Engineer: The binder covers a patch of strands, loops and helix on a beta-lactamase-inhibitor-like PepSY-like domain-containing protein from Bacteroidota.

The target sequence is: MDDFLKKVIDGSEATPPESCLLTFDRNFPKAINIDWSEKEAKFEAIFYQEDIEYIAMFDQQGLLEKYTMYLTPDLLPVAIKTHMDQLGEIMNAVLINEGNQLLYEVIIRDANLKRYVLMVDQLGKVLEERKL

The starting antibody Fv is: VH: EVQLQQSGPELVQPGASVKISCKTSGYTFPFKRMHWVKQSHGKSLEWIGGIDLDDGETSYKQSFKDKATLTVDKSSSTAYMELNSLTSEDSAVYYCATGIMIYWGQGTLVTVSA VL: DILLTQSPAILSVSPGERVSFSCRASQSVGVSLHWFQQRINGSPRLLIEYANFLQSGIPSRFSGSGSGTDFTLTINSVESEDIADYYCQQSSDDPRTFGSGTKLEIK

The predicted pose of the binder on its target:
């Protein structure tokens, strides 16, 4: 079994280690259009799952370190959407999972027509902001 | 949890410079900016400027543009503020704070002796 | 620069009373106004972000309201631990600015 997987990986140029592939298949079983690359001794996969674009980052041992999901506003948790709607119009949203932290990056246009990039936790609390 | 540890109090002569450090412990994501704030004795808080911890981009309040220099050393997770040409008007407590100013350092007292 | 005017400079109240802090901006800041508490010998502590969003760990007796130029911080029933200076801060425009503060005293 391991020898077969090694042969497949060795036959593919610049493919990730077997452990990355196993972790990937376990976490993202419906993934399509998967693009692997190597960056700074880590492996990055760009792919789609159920019409959502993902970027996932793995270490050399195949540990999933981080992934991002590009969200439409209707996919935001209710607490976040409610608070962001009070601040202004939601222009864009990205879920960021860094293992022990789940955060949302949201772009808002406020009532003064100013745009902000907000980093928001699962409860809707703003942790960081940057004016655009 | 993020903690900000500032360097200790400074007693300096007029005309000298001082460099205050602010070391971040804990995970710095999502906090990308470090802010610096001055509080003169018995007075309100005054924003000095901010620095992006990733690329070192700075912004300053106009009145501090020639007084303060903000830098960051990513390898040590330490931000710095240097105050030059010190006068008695610069005697104050200086704070660092990250995020939307959620986490604050303990403050650094700078005293400029006559 | 946006000037934040806080009034009054000193509030002196008895335990259990309701108290309100006023912050007025020289121009609209939308809802980009935040409230900080500073106890004696302490660092500032964020109480409320974006006019009315209460920070985790802050007692529910604290609340905020307002938008545009007029903002209010309210303590519904003052406790002795609330003795502190209170500052508003705007983040709508650079530079960020703070109000002059209101000192809360408990009789």
């Amino acid at each position: 079994m391991d020898d077969f997987l090694k042969k497949v990986i060795d036959g593919s140029e610049a493919t990730p280690p077997e452990s990355c592939l196993l972790t990937f298949d376990r976490n993202f079983p419906k993934a399509i259009n998967i693009d692997w690359s190597e960056k700074e001794a880590k492996f990055e996969a760009i792919f789609y799952q159920e019409d959502i674009e993902y970027i996932a980052m793995f270490d050399q041992q195949g540990l999933l370190e981080k992934y991002t999901m590009y969200l439409t506003p209707d996919l935001l948790p209710v607490a976040i959407k409610t608070h962001m709607d009070q601040l202004g119009e939601i222009m864009n949203a990205v879920l960021i999972n860094e293992g022990n932290q789940l955060l949302y990056e949201v772009i808002i246009r406020d009532a003064n027509l100013k745009r902000y990039v907000l980093m928001v936790d699962q409860l809707g609390k703003v942790l960081e902001e940057r004016k655009l | 949890e993020v903690q900000l540890q500032q360097s200790g109090p400074e007693l300096v002569q007029p005309g000298a410079s001082v460099k205050i450090s602010c070391k971040t412990s804990g995970y710095t994501f999502p906090f990308k900016r470090m802010h610096w704030v001055k509080q003169s004795h018995g007075k309100s808080l005054e924003w000095i400027g901010g620095i992006d911890l990733d690329d070192g981009e700075t912004s300053y309040k106009q009145s501090f543009k020639d007084k303060a220099t903000l830098t960051v050393d990513k390898s040590s997770s330490t931000a710095y503020m240097e105050l030059n040409s010190l006068t008695s008007e610069d005697s104050a407590v200086y704070y660092c704070a990250t995020g939307i100013m959620i986490y604050w350092g303990q403050g650094t007292l700078v005293t400029v002796s006559a | 620069d946006i000037l934040l005017t806080q009034s009054p400079a000193i509030l002196s109240v008895s335990p259990g009373e309701r108290v309100s802090f006023s912050c007025r901006a020289s121009q609209s800041v939308g809802v980009s106004l935040h409230w900080f508490q500073q106890r004696i010998n302490g660092s500032p502590r964020l109480l409320i972000e974006y006019a009315n969003f209460l920070q985790s760990g802050i007692p529910s007796r604290f609340s905020g309201s307002g938008s545009g130029t007029d903002f209010t911080l309210t303590i519904n029933s003052v406790e002795s631990e609330d003795i502190a200076d209170y500052y508003c801060q705007q983040s709508s425009d650079d530079p960020r600015t703070f109000g002059s503060g209101t000192k809360l005293e408990i009789k």

Analyst: All structures and binding effects here are computed predictions, not laboratory measurements. Numbering is sequential along each chain, and residues without a VH or VL label are the target's.

Engineer: VH Arg33 hydrogen-bonds to Glu128 through its backbone, and VL Tyr50 rests against Leu87 and Val126. What does VH Arg33Asn + VL Tyr50Ile do to affinity?

Analyst: Predicted affinity falls sharply, and the mutant has no reliable pose. Isoleucine may cover that hydrophobic patch less well than a ring, but either substitution could be responsible.

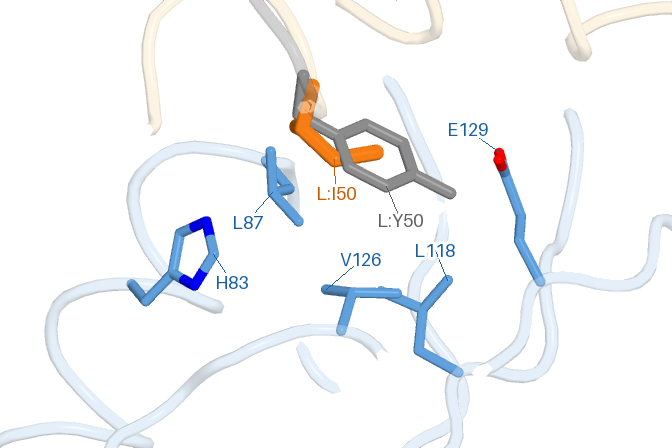
VL Tyr50Ile near Leu87 and Val126, with the old side chain gray, the new one orange and target residues blue. In every panel, a dashed line is a polar contact in that particular model; the text follows the consensus of the predictions, so the two can differ.

Engineer: Framework residue VL Glu49 touches Lys125 and hydrogen-bonds to Val126's backbone, while VL Ser92's backbone bonds to Lys114. Will VL Glu49Arg + VL Ser92Ala engage the target more strongly?

Analyst: No, far less strongly in the prediction, with no trustworthy placement. Alanine can still make a backbone bond, so suspicion falls on the positive arginine beside Lys125.

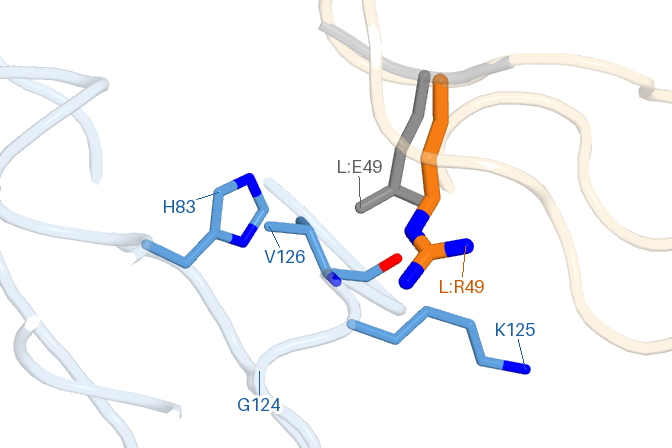
VL Glu49Arg, overlaid on the parent's pose, near Lys125 and Val126.

Engineer: Comment on VL Glu49Leu + VL Gln55Asp. The glutamate again contacts Lys125 and Val126, and the glutamine grazes Lys125.

Analyst: The pair heavily disfavours predicted binding, leaving the pose uncertain. Leucine's side chain cannot hydrogen-bond to Val126, which may matter, though the aspartate could contribute.

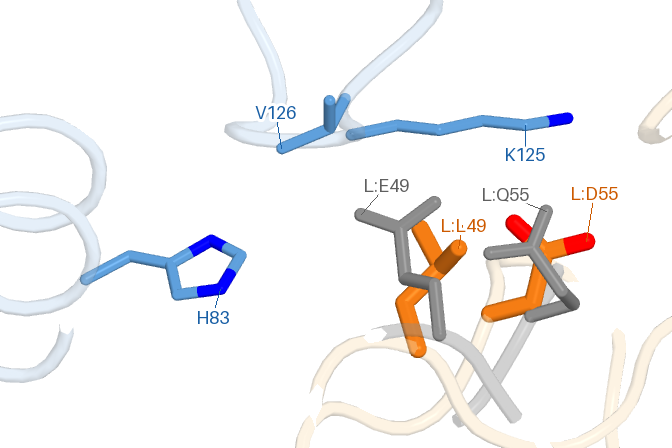
VL Glu49Leu + VL Gln55Asp near His83, Lys125 and Val126.

Engineer: VH Pro30 nestles against Leu103, Met119 and Leu127, while VL Ser28 has no lasting contact. Would swapping the parent sequence for VH Pro30Arg + VL Ser28Gly improve our hit?

Analyst: No, it is a predicted setback, without a dependable pose. A long, charged arginine probably suits that greasy patch poorly, and glycine may loosen its own loop.

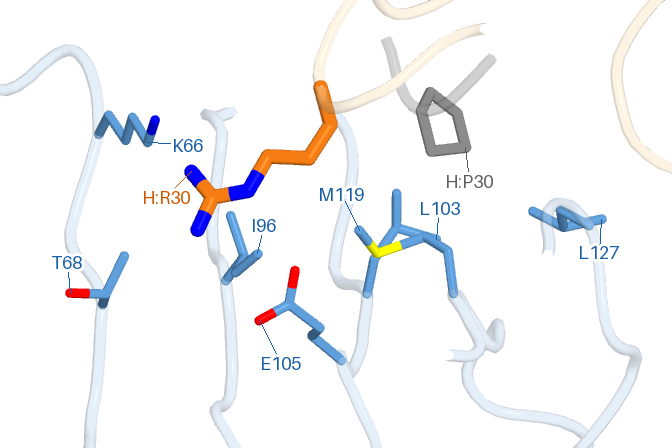
VH Pro30Arg, overlaid on the parent's pose, near Leu103, Met119 and Leu127.

Engineer: VH Lys32 bonds to Glu128 through its backbone and lies near the like-charged Arg130. VH Gly99 brushes Leu127 and Glu128. How does VH Lys32Arg + VH Gly99Lys affect affinity?

Analyst: Modelled affinity drops steeply, and no convincing pose emerges. Lysine may not fit where glycine sits, and the pair adds positive charge near Arg130.

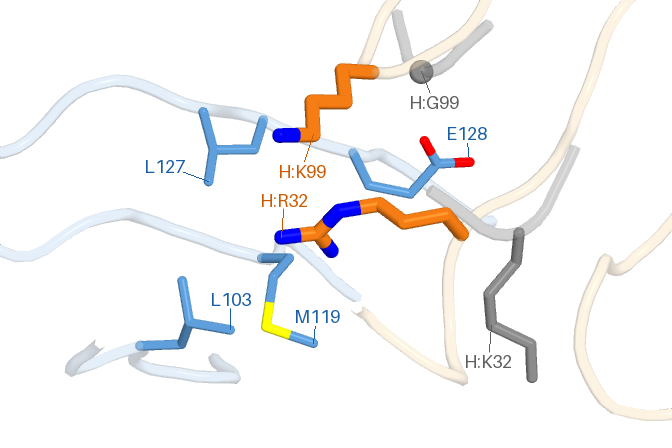
VH Lys32Arg + VH Gly99Lys near Leu127 and Glu128.

Engineer: With VH Lys32 still by Glu128 and Arg130, and VL Gln55 skimming Lys125, will VH Lys32Ser + VL Gln55Glu bind more strongly?

Analyst: Yes, more strongly by prediction, so this becomes the parent sequence. The serine hydrogen-bonds to Glu128, and the glutamate forms a salt bridge with Lys125. Better charge matching is a plausible reason. VH CDR1 also rearranges its contacts: VH Phe31 gains Val117 and Met119, while VH Tyr27 loses Glu98 and Gln101.

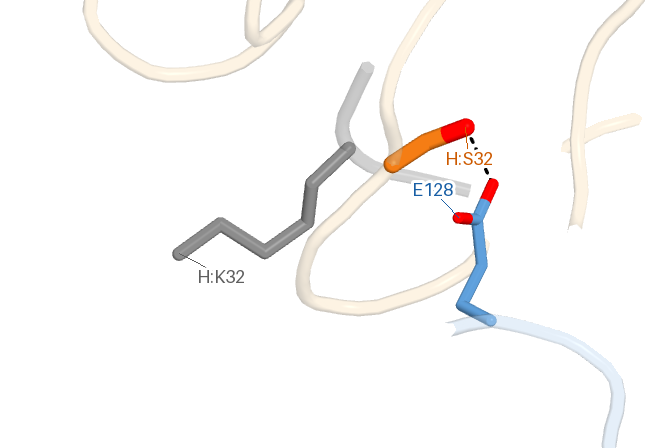
VH Lys32Ser beside Glu128.

Engineer: VL Phe53 lies against His83, Gly124 and Lys125, and VL Ser91's backbone bonds to Lys131. Does VL Phe53Asp + VL Ser91Asp favour or disfavour binding?

Analyst: It greatly disfavours modelled binding, and the pose becomes unreliable. Despite the nearby lysines, aspartate probably cannot replace the ring's broad contact, and burying either new charge could be costly.

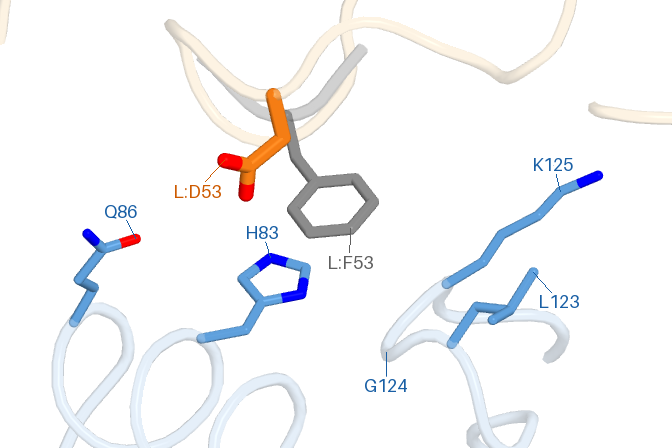
VL Phe53Asp near His83, Gly124 and Lys125.

Engineer: VL Ser28 has no stable contact, and VL Glu49 touches Val126 and bonds to its backbone. Would VL Ser28Tyr + VL Glu49Gln be an improvement?

Analyst: Yes, a predicted improvement, and both carry forward. The tyrosine just reaches Asn112, while glutamine retains the Val126 contacts. That bond evidently needs no negative charge, but the similar contacts leave the gain largely unexplained.

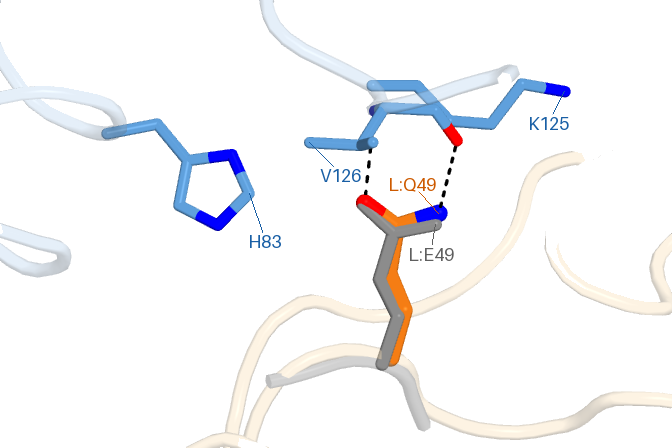
VL Glu49Gln near His83, Lys125 and Val126.

Engineer: VH Arg33 has its backbone bond to Glu128, and VL Asn52 lightly touches Gln86. What happens to affinity with VH Arg33Leu + VL Asn52Tyr?

Analyst: Predicted affinity declines. Leucine keeps the bond and leans on Glu128, but tyrosine finds no steady partner. Some contacts form elsewhere, while VH Pro30 loses Met119 and VL Ser56 loses Lys125. Arginine's charge may suit the acidic Glu128 and Glu129, which would also fit the asparagine result.

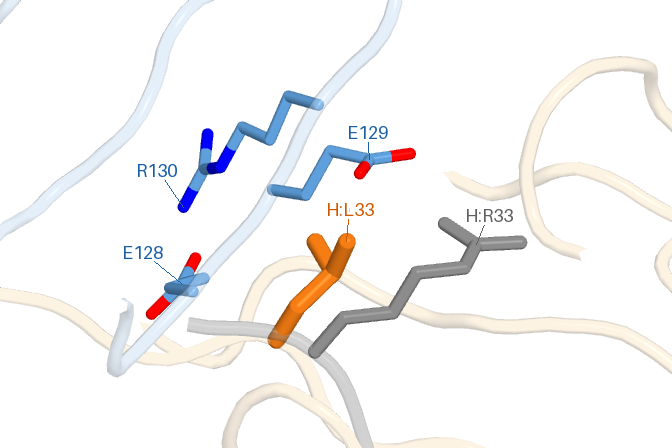
VH Arg33Leu near Glu128, Glu129 and Arg130.

Engineer: VH Ser32 now only grazes Glu128, and VL Val29 has no consistent contact. Will VH Ser32Lys + VL Val29His engage more strongly?

Analyst: No, about as strongly in the model, so the parent stays. Lysine restores the backbone bond to Glu128, and histidine makes no lasting contact. Serine therefore may not be essential here.

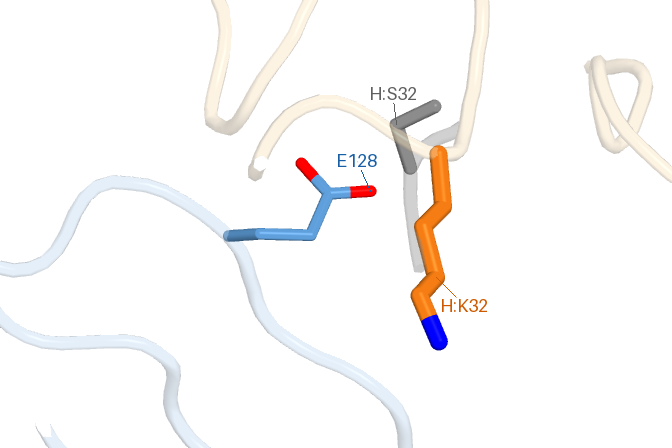
VH Ser32Lys beside Glu128.

Engineer: VH Tyr27 now touches and hydrogen-bonds to Glu128, and VL Asp93 forms a salt bridge with Lys114. Comment on VH Tyr27Leu + VL Asp93Val.

Analyst: It neither favours nor disfavours predicted binding, and is not kept. Both positions lose their contacts, and VH Phe29 loses Leu103. The polar interactions may be worth little because water competes for them.

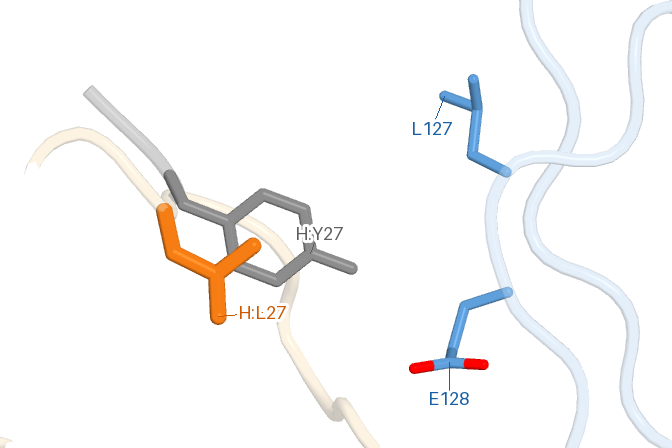
VH Tyr27Leu near Leu127 and Glu128.

Engineer: VH Phe29 contacts Leu103 and Leu127. VL Tyr50 covers Leu87 and Val126 and now bonds to Glu129. Would switching to VH Phe29Pro + VL Tyr50Phe help?

Analyst: No, it is a lateral change in the prediction, so the parent stands. Proline keeps only Leu127, but VH Tyr27 picks up Leu103, perhaps compensating. Phenylalanine keeps both hydrophobic contacts without the Glu129 bond, suggesting that the ring matters more than the hydroxyl.

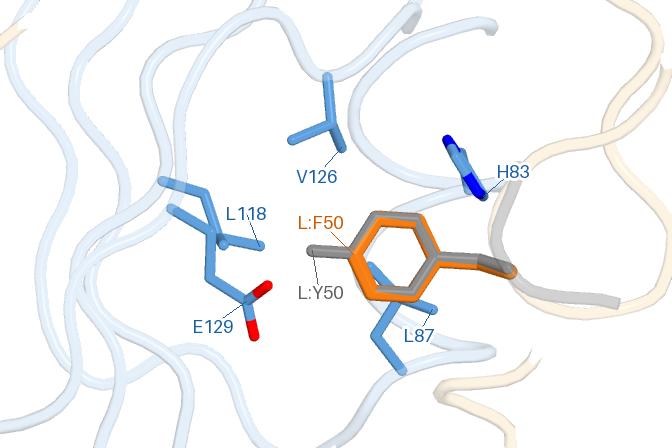
VL Tyr50Phe near Leu87, Val126 and Glu129.

Engineer: VL Val29 still lacks a steady partner, and VL Arg96 now barely reaches Glu129. What does VL Val29His + VL Arg96Asn do to affinity?

Analyst: It raises predicted affinity, giving a new parent sequence. The histidine's backbone bonds to Lys114, while asparagine has no stable contact. VL Val31 gains Asp110 and Tyr116, and VL Ser32 bonds to Glu129. The same histidine brought no gain earlier, so perhaps removing the bulky arginine lets VL CDR1 settle closer.

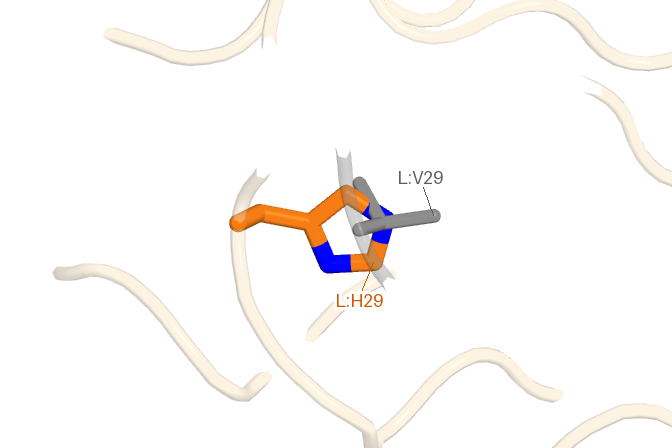
VL Val29His, with no target residue near enough to draw.

Engineer: VH Phe31 sits on Leu127. VL Val31 touches Leu87, Asp110 and Tyr116, bonding to that tyrosine through its backbone. Will VH Phe31Leu + VL Val31Thr bind more strongly?

Analyst: No, less strongly by prediction, and it is dropped. Leucine only skims Leu127 and Glu128, threonine only skims Gln86 and Leu87, and the bonds from VL His29 and VL Ser32 disappear. A smaller side chain and a more polar one probably both loosen the hydrophobic packing.

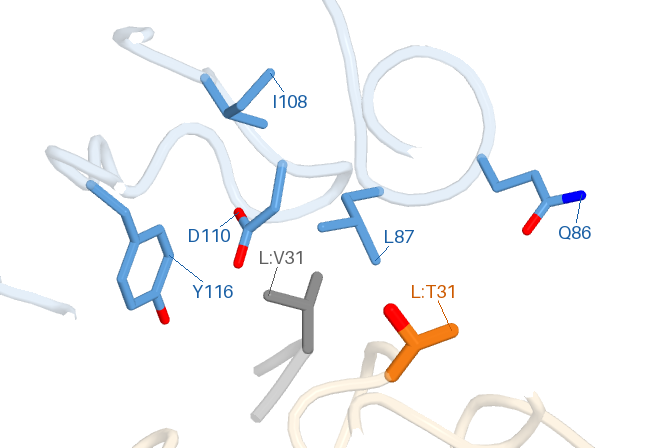
VL Val31Thr near Leu87, Asp110 and Tyr116.

Engineer: Which design is best overall?

Analyst: The one carrying VH Lys32Ser + VL Ser28Tyr + VL Val29His + VL Glu49Gln + VL Gln55Glu + VL Arg96Asn. Its predicted binding is far better than the start's, with a confidently modelled interface.

Its sequence is: VH: EVQLQQSGPELVQPGASVKISCKTSGYTFPFSRMHWVKQSHGKSLEWIGGIDLDDGETSYKQSFKDKATLTVDKSSSTAYMELNSLTSEDSAVYYCATGIMIYWGQGTLVTVSA VL: DILLTQSPAILSVSPGERVSFSCRASQYHGVSLHWFQQRINGSPRLLIQYANFLESGIPSRFSGSGSGTDFTLTINSVESEDIADYYCQQSSDDPNTFGSGTKLEIK

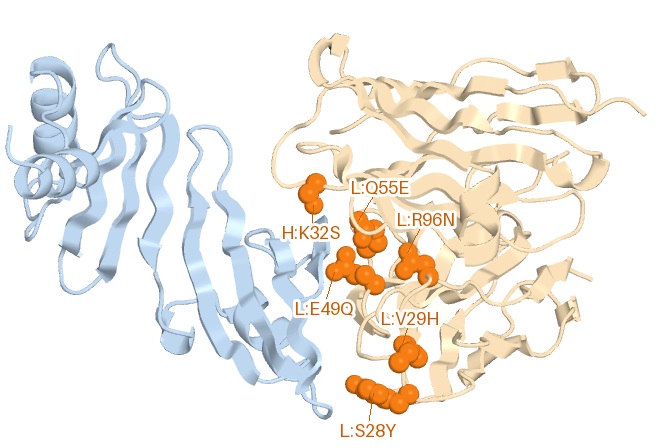
The final complex, with target pale blue, binder pale orange and side chains differing from the start as orange spheres.

Engineer: What does this target want from a binder?

Analyst: The predictions favour hydrophobic cover on two patches. VH Pro30, VH Phe31, VH Ile100 and VH Ile102 gather around Leu127, with the untested VH Ile100 also pairing backbones there. Nonpolar VL Val31 and aromatic rings at VL 50 and VL 53 cover the region around His83, Leu87 and Val126.

Among polar residues, they favour glutamine at VL 49 for Val126's backbone, glutamate at VL 55 for Lys125, and retaining VH Arg33 by Glu128. VH Tyr27 and VL Asp93 appear more dispensable.

They argue against charges at VH 30 or VL 53, bulk at VH 99, and arginine or leucine at VL 49. Every mutant changes two positions, so each single-position preference remains an inference.